The surface covered by the binder, an antibody Fv, consisted of a loop and parts of the neighbouring helices in an ACB domain-containing protein from Bangiophyceae.

Target sequence: MSLEQTFNKAAEEVKKLSSASNEDKLELYGYFKQAKEGDCSTQKPGGLFNQKEKAKWNAWNSKKGTSKEDAQRKYIEKVDQLCGTQFLQNVS

Starting design: VH: DVQLQESGPSLVKPSQTLSLTCSVTGDSVRDHFWSWIRKFPGNRLEYMGYVYSEGFTEYNPSLKSRISITRDTSKNQYYLDLNSVTTEDTATYYCANLLKAYWGQGTLVTVSA VL: DIVLTQSPATLSVTPGNSVSLSCRASQSVGNQLHWYQQKSHESPRLLIKYASTRHSGIPSRFRGRGRGTRFRLSINSVETEDFGMYFCQQIKYDPATFGGGTKLEIK

A model of the two together, with the target as the first chain:
């Protein structure tokens, strides 16, 4: 399968996961956004109790400079770690 | 029952690093955000910053070059390091979870030669 | 930074009377303003969140109101345990900032 096909399958598989830590969810979110949209283009959210949106923004922004293809690979790798799958080795 | 307890030295010399520990019981420092606030002589309060999930931090810009807030989830503690202190850093320091309205009792740190 | 100006700096009151404390923001903070009480040798205590919502366990004699740049904390029938410092805090803009405080003292 192509890298993009595998990425899409990994994204569908991770939806079946019944639980994940907030740290894992943020890592997945950051690589997903980097893979889909490239480098973060939005400003950091403001407000003391807006920490969840700030953390999501930071998870994406911290991936700046990662190519969309490498972000897809990192995303797939993380899904494999969480779900016990081997999607990454199926990339041709 | 959540309890927060500050610990560390009560006297620090100028130019040194002020280091404090917040010990948390009844909740996990891995979750939520955990803050430091200080109160100067004269009753002025200053929000210093927090640490959140994955160790994400945000600091008051007035302290950004001098402040570090970290955590140790295995000990269920989080920490304040304030570098290059002056007498103007003399204050009572509080650890807090501001969302849940939990506060430590506060610890006075005096910066004096 | 958002400046919060509290007035008066000191307010003397006989127990049983009512008082009103003011907090003015340098720009609109919507409803993103909290009120704290701090008694001598104690940690701050959250009284009112989001301008008007009492925190759990706070007596109904404490009431908050306001929006934008002008906020008030009212204390009806002040009790002896109410004396101490009162601070407003805005949480809309980073960094969060506190007012300079109002000291409520016995007349």
């Amino acid at each position: 399968m192509s890298l993009e096909q595998t990425f899409n399958k990994a994204a569908e598989e991770v939806k079946k996961l019944s639980s994940a830590s907030n740290e894992d969810k943020l890592e997945l979110y950051g690589y997903f956004k980097q893979a889909k949209e490239g480098d973060c283009s939005t400003q950091k959210p403001g407000g003391l109790f807006n920490q969840k949106e700030k953390a999501k923004w930071n998870a994406w922004n911290s991936k700046k400079g990662t190519s969309k293809e490498d972000a897809q690979r990192k995303y797939i790798e993380k899904v494999d770690q969480l779900c016990g799958t081997q999607f990454l080795q199926n990339v041709s | 029952d959540v309890q927060l307890q500050e610990s560390g030295p009560s006297l620090v010399k100028p130019s040194q690093t002020l280091s404090l520990t917040c010990s948390v019981t009844g909740d996990s420092v891995r979750d939520h955000f955990w803050s430091w606030i200080r109160k100067f002589p004269g009753n002025r309060l200053e929000y210093m910053g927090y640490v959140y999930s994955e160790g994400f931090t945000e600091y008051n810009p007035s302290l950004k070059s001098r402040i570090s807030i970290t955590r140790d989830t295995s000990k269920n503690q989080y920490y304040l390091d304030l570098n290059s202190v002056t007498t103007e850093d003399t204050a009572t320091y509080y650890c807090a979870n501001l969302l849940k309205a939990y506060w430590g009792q506060g610890t006075l740190v005096t910066v004096s030669a | 930074d958002i400046v919060l100006t509290q007035s008066p700096a000191t307010l003397s009151v006989t127990p049983g009377n009512s008082v009103s404390l003011s907090c003015r923001a340098s720009q609109s903070v919507g409803n993103q303003l909290h009120w704290y009480q701090q008694k001598s040798h104690e940690s701050p205590r959250l009284l009112i969140k989001y301008a008007s919502t009492r925190h759990s366990g706070i007596p109904s004699r404490f009431r908050g109101r306001g929006r934008g740049t002008r906020f008030r904390l009212s204390i009806n029938s002040v009790e002896t345990e109410d004396f101490g410092m009162y601070f407003c805090q805005q949480i809309k803009y980073d960094p969060a900032t506190f007012g300079g405080g109002t000291k409520l003292e016995i007349k």

Numbering runs sequentially along each chain, and binder residues are marked heavy or light. The target's loop presented K44, G47, L48 and F49, while its helices presented N22, E23, L26, E27, Q51, K52, K54, A55 and N58. All structures and outcomes were computed, with no affinity measurements behind them. Each design was built on, and compared with, the best so far, called the template.

## Design 1: heavy 52 and 54

Heavy Y52R/E54R made the modelled interaction weaker. In CDR-H2, the tyrosine had rested against target Q51, K52 and A55, and the glutamate against target E23 and L26. Arginine beside target K52 might have been repelled, but the variant's pose was too uncertain to tell.

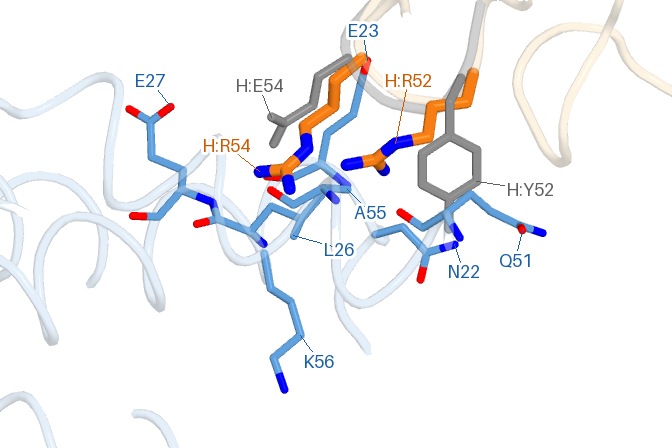
Heavy Y52R/E54R laid onto the earlier pose near target E23, L26, Q51 and A55, with old side chains gray, new ones orange and target residues blue. Here and below, any dashes link polar atoms that lie close in one sampled model; the text goes by what most predictions agree on, which may be fewer bonds.

## Design 2: heavy 56 and light 91

The predicted effect of heavy F56R with light I91N was strongly negative. The phenylalanine had covered target K54, A55 and N58, and the CDR-L3 isoleucine had met target L48 and F49. Both edits made hydrophobic contact residues polar, a plausible cost, although no reliable pose emerged.

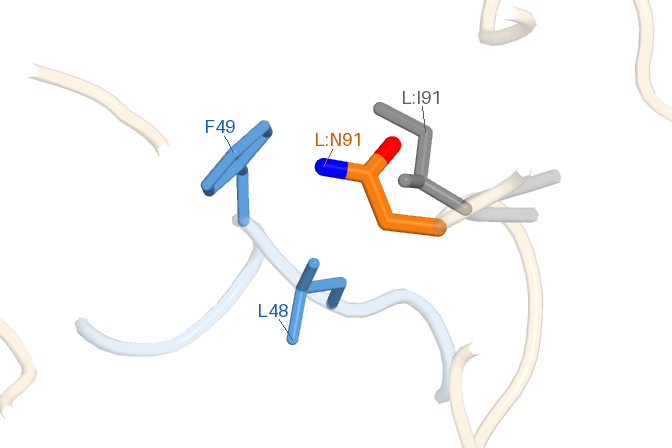
Light I91N laid onto the earlier pose beside target L48 and F49.

## Design 3: heavy 54 and 58

With heavy E54A/E58P, the modelled interaction became weaker. Alanine shortened the side chain facing target E23 and L26, while proline removed the carboxylate that had paired with target K44 and K54. Losing those salt bridges may have mattered, but the new pose was uncertain.

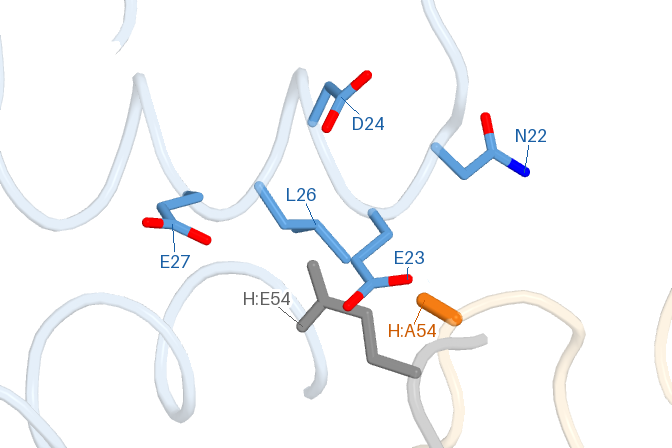
Heavy E54A near target E23, L26 and E27.

## Design 4: heavy 53 and 56

Heavy S53L/F56Y had a positive predicted effect and became the template. Serine had only grazed target N22 and L26, whereas the larger leucine settled against both. Tyrosine kept the phenylalanine's contacts with target K54, A55 and N58. Fuller packing by leucine offered an explanation, though neither edit was tested alone.

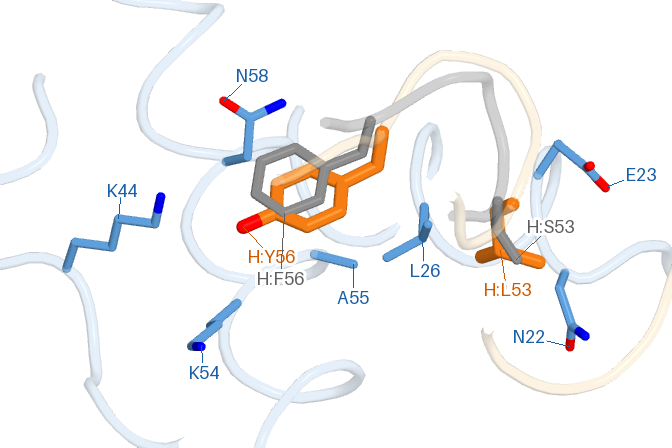
Heavy S53L/F56Y with target N22, L26, K54, A55 and N58.

## Design 5: heavy 58

Heavy E58D left the modelled interaction essentially unchanged, so the template stayed. The shorter aspartate no longer packed against target K54 but kept the salt bridges to it and to target K44. Charge therefore seemed more important here than length.

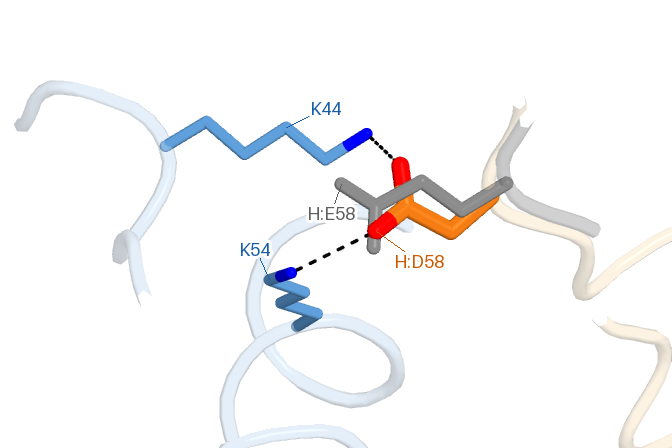
Heavy E58D with target K44 and K54.

## Design 6: heavy 33 and 98

For heavy F33L/L98E, the predicted effect was negative. The CDR-H1 leucine kept the phenylalanine's contact with target Q51 but lost target F49. In CDR-H3, glutamate took over the leucine's place against target F49, where a charge beside a nonpolar ring was probably unfavourable. The backbone hydrogen bond from light K92 to target G47 also disappeared.

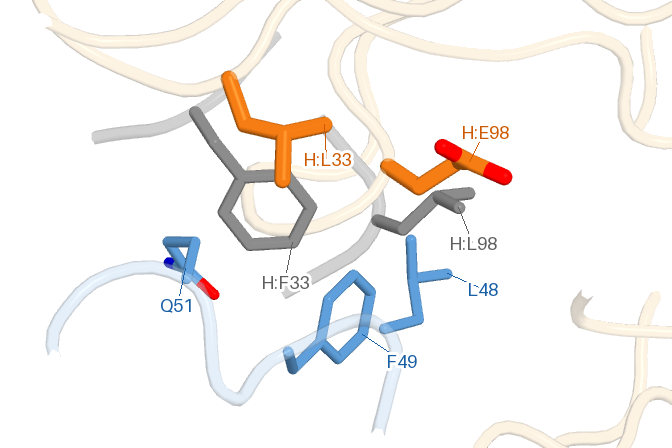
Heavy F33L/L98E near target L48, F49 and Q51.

## Design 7: heavy 56 and light 91

Heavy Y56L with light I91V had a roughly neutral predicted effect and was not carried forward. Leucine still covered target K54, A55 and N58. Valine preserved the packing against target L48 and F49 and the backbone hydrogen bond to L48. Smaller hydrophobic residues apparently sufficed in this combination.

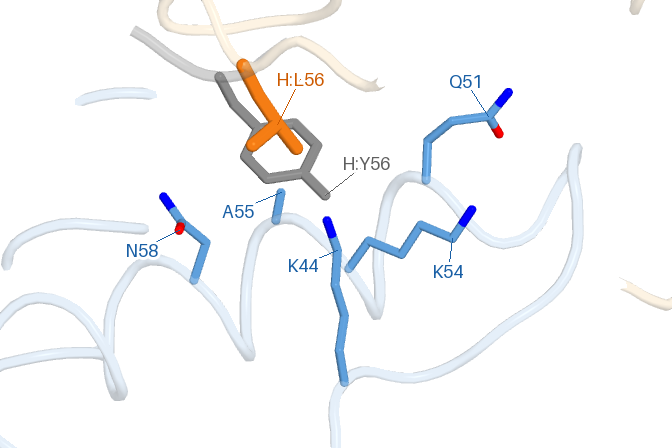
Heavy Y56L with target K54, A55 and N58.

## Design 8: heavy 50 and 54

The modelled interaction grew much stronger with heavy Y50F/E54L, which became the template. The glutamate had sat close to target E23, another negative charge. Leucine removed that pairing, kept the backbone hydrogen bond to E23 and added packing against target L26. Meanwhile, the ring at heavy 50 shifted from target Q51 to L48. Less repulsion and more nonpolar contact could explain the gain, which belonged to the pair.

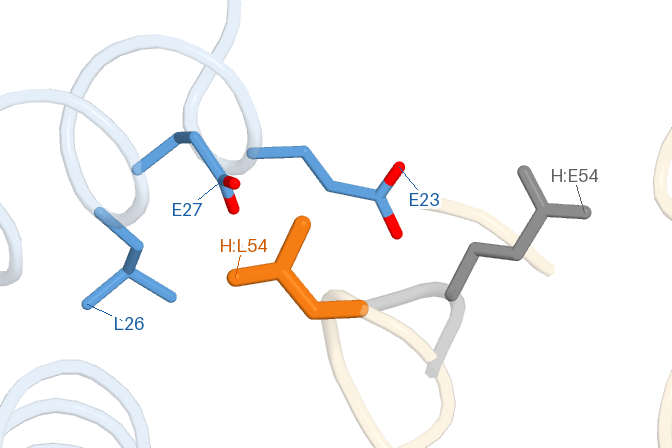
Heavy E54L beside target E23, L26 and E27.

## Design 9: heavy 52 and light 94

Heavy Y52N with light D94T made the modelled interaction much weaker. Asparagine exchanged the tyrosine's packing on target Q51 and A55 for a hydrogen bond to Q51. The CDR-L3 aspartate had bonded to the backbone of target G47 and formed a salt bridge with target K54, whereas threonine made no lasting contact. Either loss could have contributed.

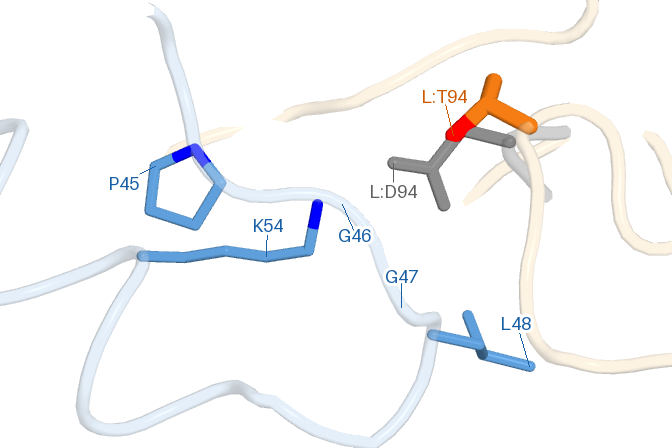
Light D94T near target G47 and K54.

## Design 10: heavy 50 and 54

A large negative predicted effect followed heavy F50Y/L54R. The restored tyrosine met target Q51 instead of L48. Arginine touched target E23 without forming a salt bridge, and lost the leucine's backbone hydrogen bond and its contact with target L26. Opposite charge apparently could not replace close packing, although the tyrosine may have shared the cost.

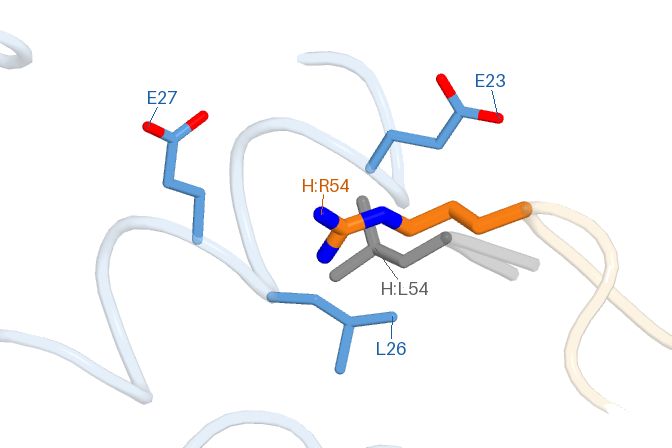
Heavy L54R near target E23, L26 and E27.

## Design 11: heavy 33

Heavy F33G made the modelled interaction stronger and became the template. Phenylalanine had contacted target F49 and Q51, while glycine only brushed Q51. Nearby, heavy F50 moved from target L48 to Q51, heavy Y52 gained target K52 and heavy Y56 gained target A55, although heavy L53 lost target L26. Removing the ring may have let CDR-H2 seat better against the helix.

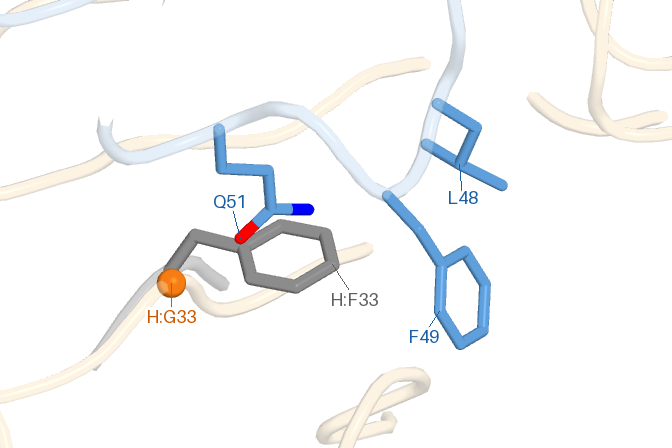
Heavy F33G near target L48, F49 and Q51.

## Design 12: heavy 99 and light 96

Under heavy L99K with light A96S, the modelled interaction weakened. The CDR-H3 lysine kept the leucine's contact with target F49 but lost target Q51, and serine, like alanine, touched target L48. Both edits brought polar groups to the hydrophobic part of the loop, probably a poor match.

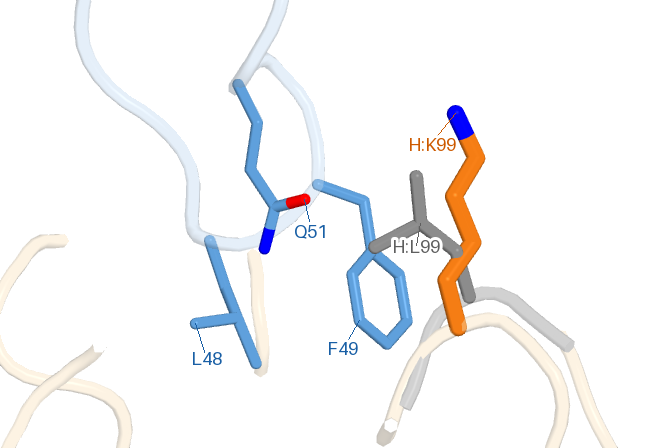
Heavy L99K near target L48, F49 and Q51.

## Design 13: heavy 101 and light 91

The predicted effect of heavy A101S with light I91S was negative. Heavy 101 made no persistent target contact before or after. Serine at light 91 still met target L48 and F49 but offered less nonpolar surface, and light K92 lost its backbone hydrogen bond to target G47. The light edit was thus the likelier cause.

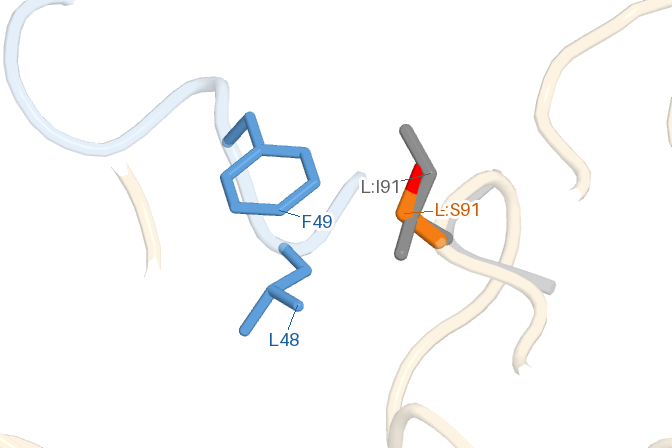
Light I91S with target L48 and F49.

## Design 14: heavy 58 and 99

Heavy E58D/L99K gave a weaker modelled interaction. Aspartate retained the salt bridges to target K44 and K54, while lysine again failed to contact target Q51. Heavy R30 also lost its salt bridge to target E23. Since E58D alone had been neutral on an earlier template, lysine was the more probable liability.

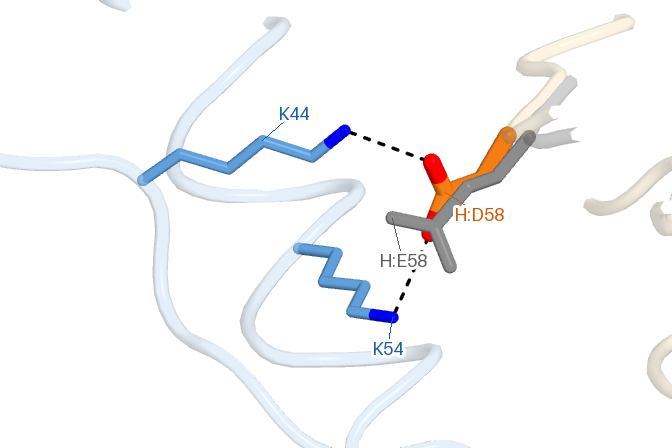
Heavy E58D beside target K44 and K54.

## Design 15: heavy 99 and light 91

Combining heavy L99F with light I91V had a negative predicted effect. Valine kept the isoleucine's contacts, as in design 7. Phenylalanine met target F49 but, like lysine, lost target Q51, suggesting that heavy 99 depended on leucine's shape as well as its hydrophobicity.

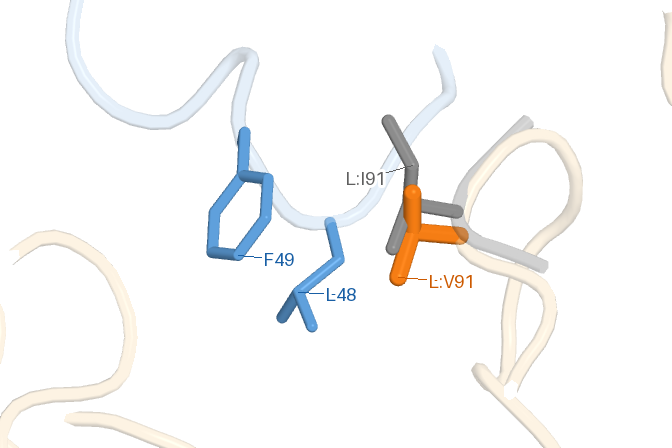
Light I91V with target L48 and F49.

## Design 16: light 91 and 96

Light I91M/A96V left the modelled interaction far weaker. Methionine held on to target L48 but lost target F49. Valine still touched target L48, while heavy Y47, a framework residue, no longer did. The added bulk may have crowded the space around that leucine.

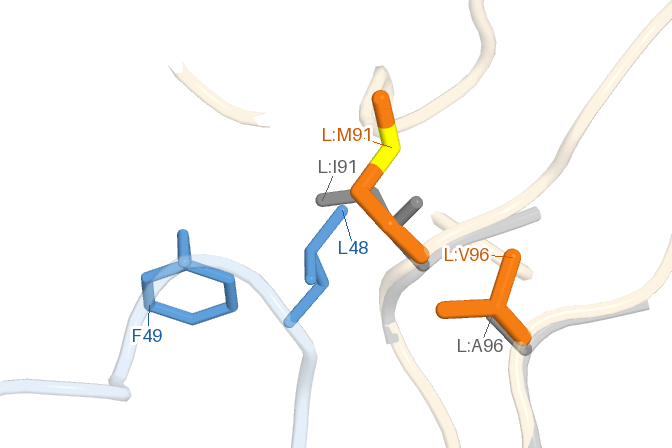
Light I91M/A96V with target L48 and F49.

## Design 17: light 91

With light I91L alone, the predicted effect was negative. Leucine kept the packing and backbone hydrogen bond with target L48 but lost target F49, and light K92 lost its bond to target G47. Because leucine and isoleucine are isomers, the result pointed to the position of the branch.

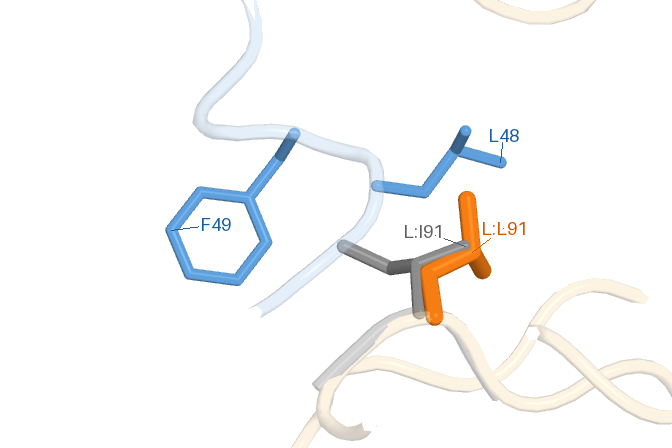
Light I91L with target L48 and F49.

## Design 18: heavy 50 and 54

Heavy F50Y/L54R, applied to the template carrying heavy G33, made the modelled interaction much weaker. The ring at heavy 50 moved from target Q51 to L48, the reverse of design 10, so that switch explained little. Arginine kept none of the leucine's contacts with target E23, L26 and E27, and heavy R30 lost its salt bridge to E23. Poorer packing at heavy 54 was common to both designs.

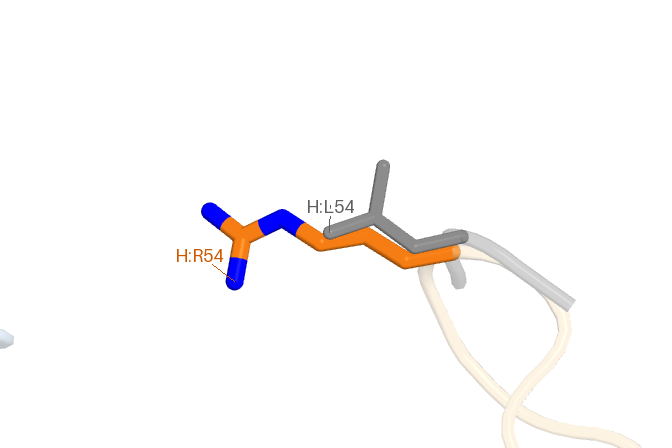
Heavy L54R, with the old binder laid onto the new pose and no target residue close enough to be drawn.

## What the predictions favoured

The best design overall was design 11, carrying heavy F33G/Y50F/S53L/E54L/F56Y and an unchanged light chain. Its modelled interaction was much stronger than that of the starting design, and its interface was predicted with confidence.

Best design: VH: DVQLQESGPSLVKPSQTLSLTCSVTGDSVRDHGWSWIRKFPGNRLEYMGFVYLLGYTEYNPSLKSRISITRDTSKNQYYLDLNSVTTEDTATYYCANLLKAYWGQGTLVTVSA VL: DIVLTQSPATLSVTPGNSVSLSCRASQSVGNQLHWYQQKSHESPRLLIKYASTRHSGIPSRFRGRGRGTRFRLSINSVETEDFGMYFCQQIKYDPATFGGGTKLEIK

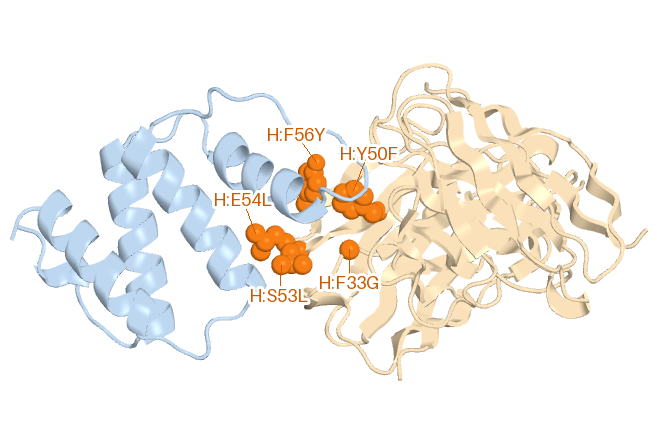
The whole final complex, with the target pale blue, the binder pale orange and side chains that differ from the start as orange spheres.

Around target L48 and F49, the predictions favoured closely fitted nonpolar residues: leucine at heavy 98 and 99, alanine at light 96, and isoleucine at light 91, where the similarly branched valine was tolerated in one pairing. Designs that added polarity or bulk here fared worse.

Along the helices, they favoured leucine at heavy 53 and 54 against target N22, E23, L26 and E27, phenylalanine at heavy 50, tyrosine at heavy 52 and a ring or leucine at heavy 56. Glycine was preferred to phenylalanine at heavy 33.

Salt bridges in the best model joined an acid at heavy 58 to target K44 and K54, light D94 to target K54, and heavy R30 and R71 to target E23. The predictions favoured keeping these and the CDR-L3 backbone bonds to target G47 and L48, while avoiding either charge at heavy 54. Because most edits came in pairs, the preferences at heavy 33 and light 91, seen in single edits, had the most direct support.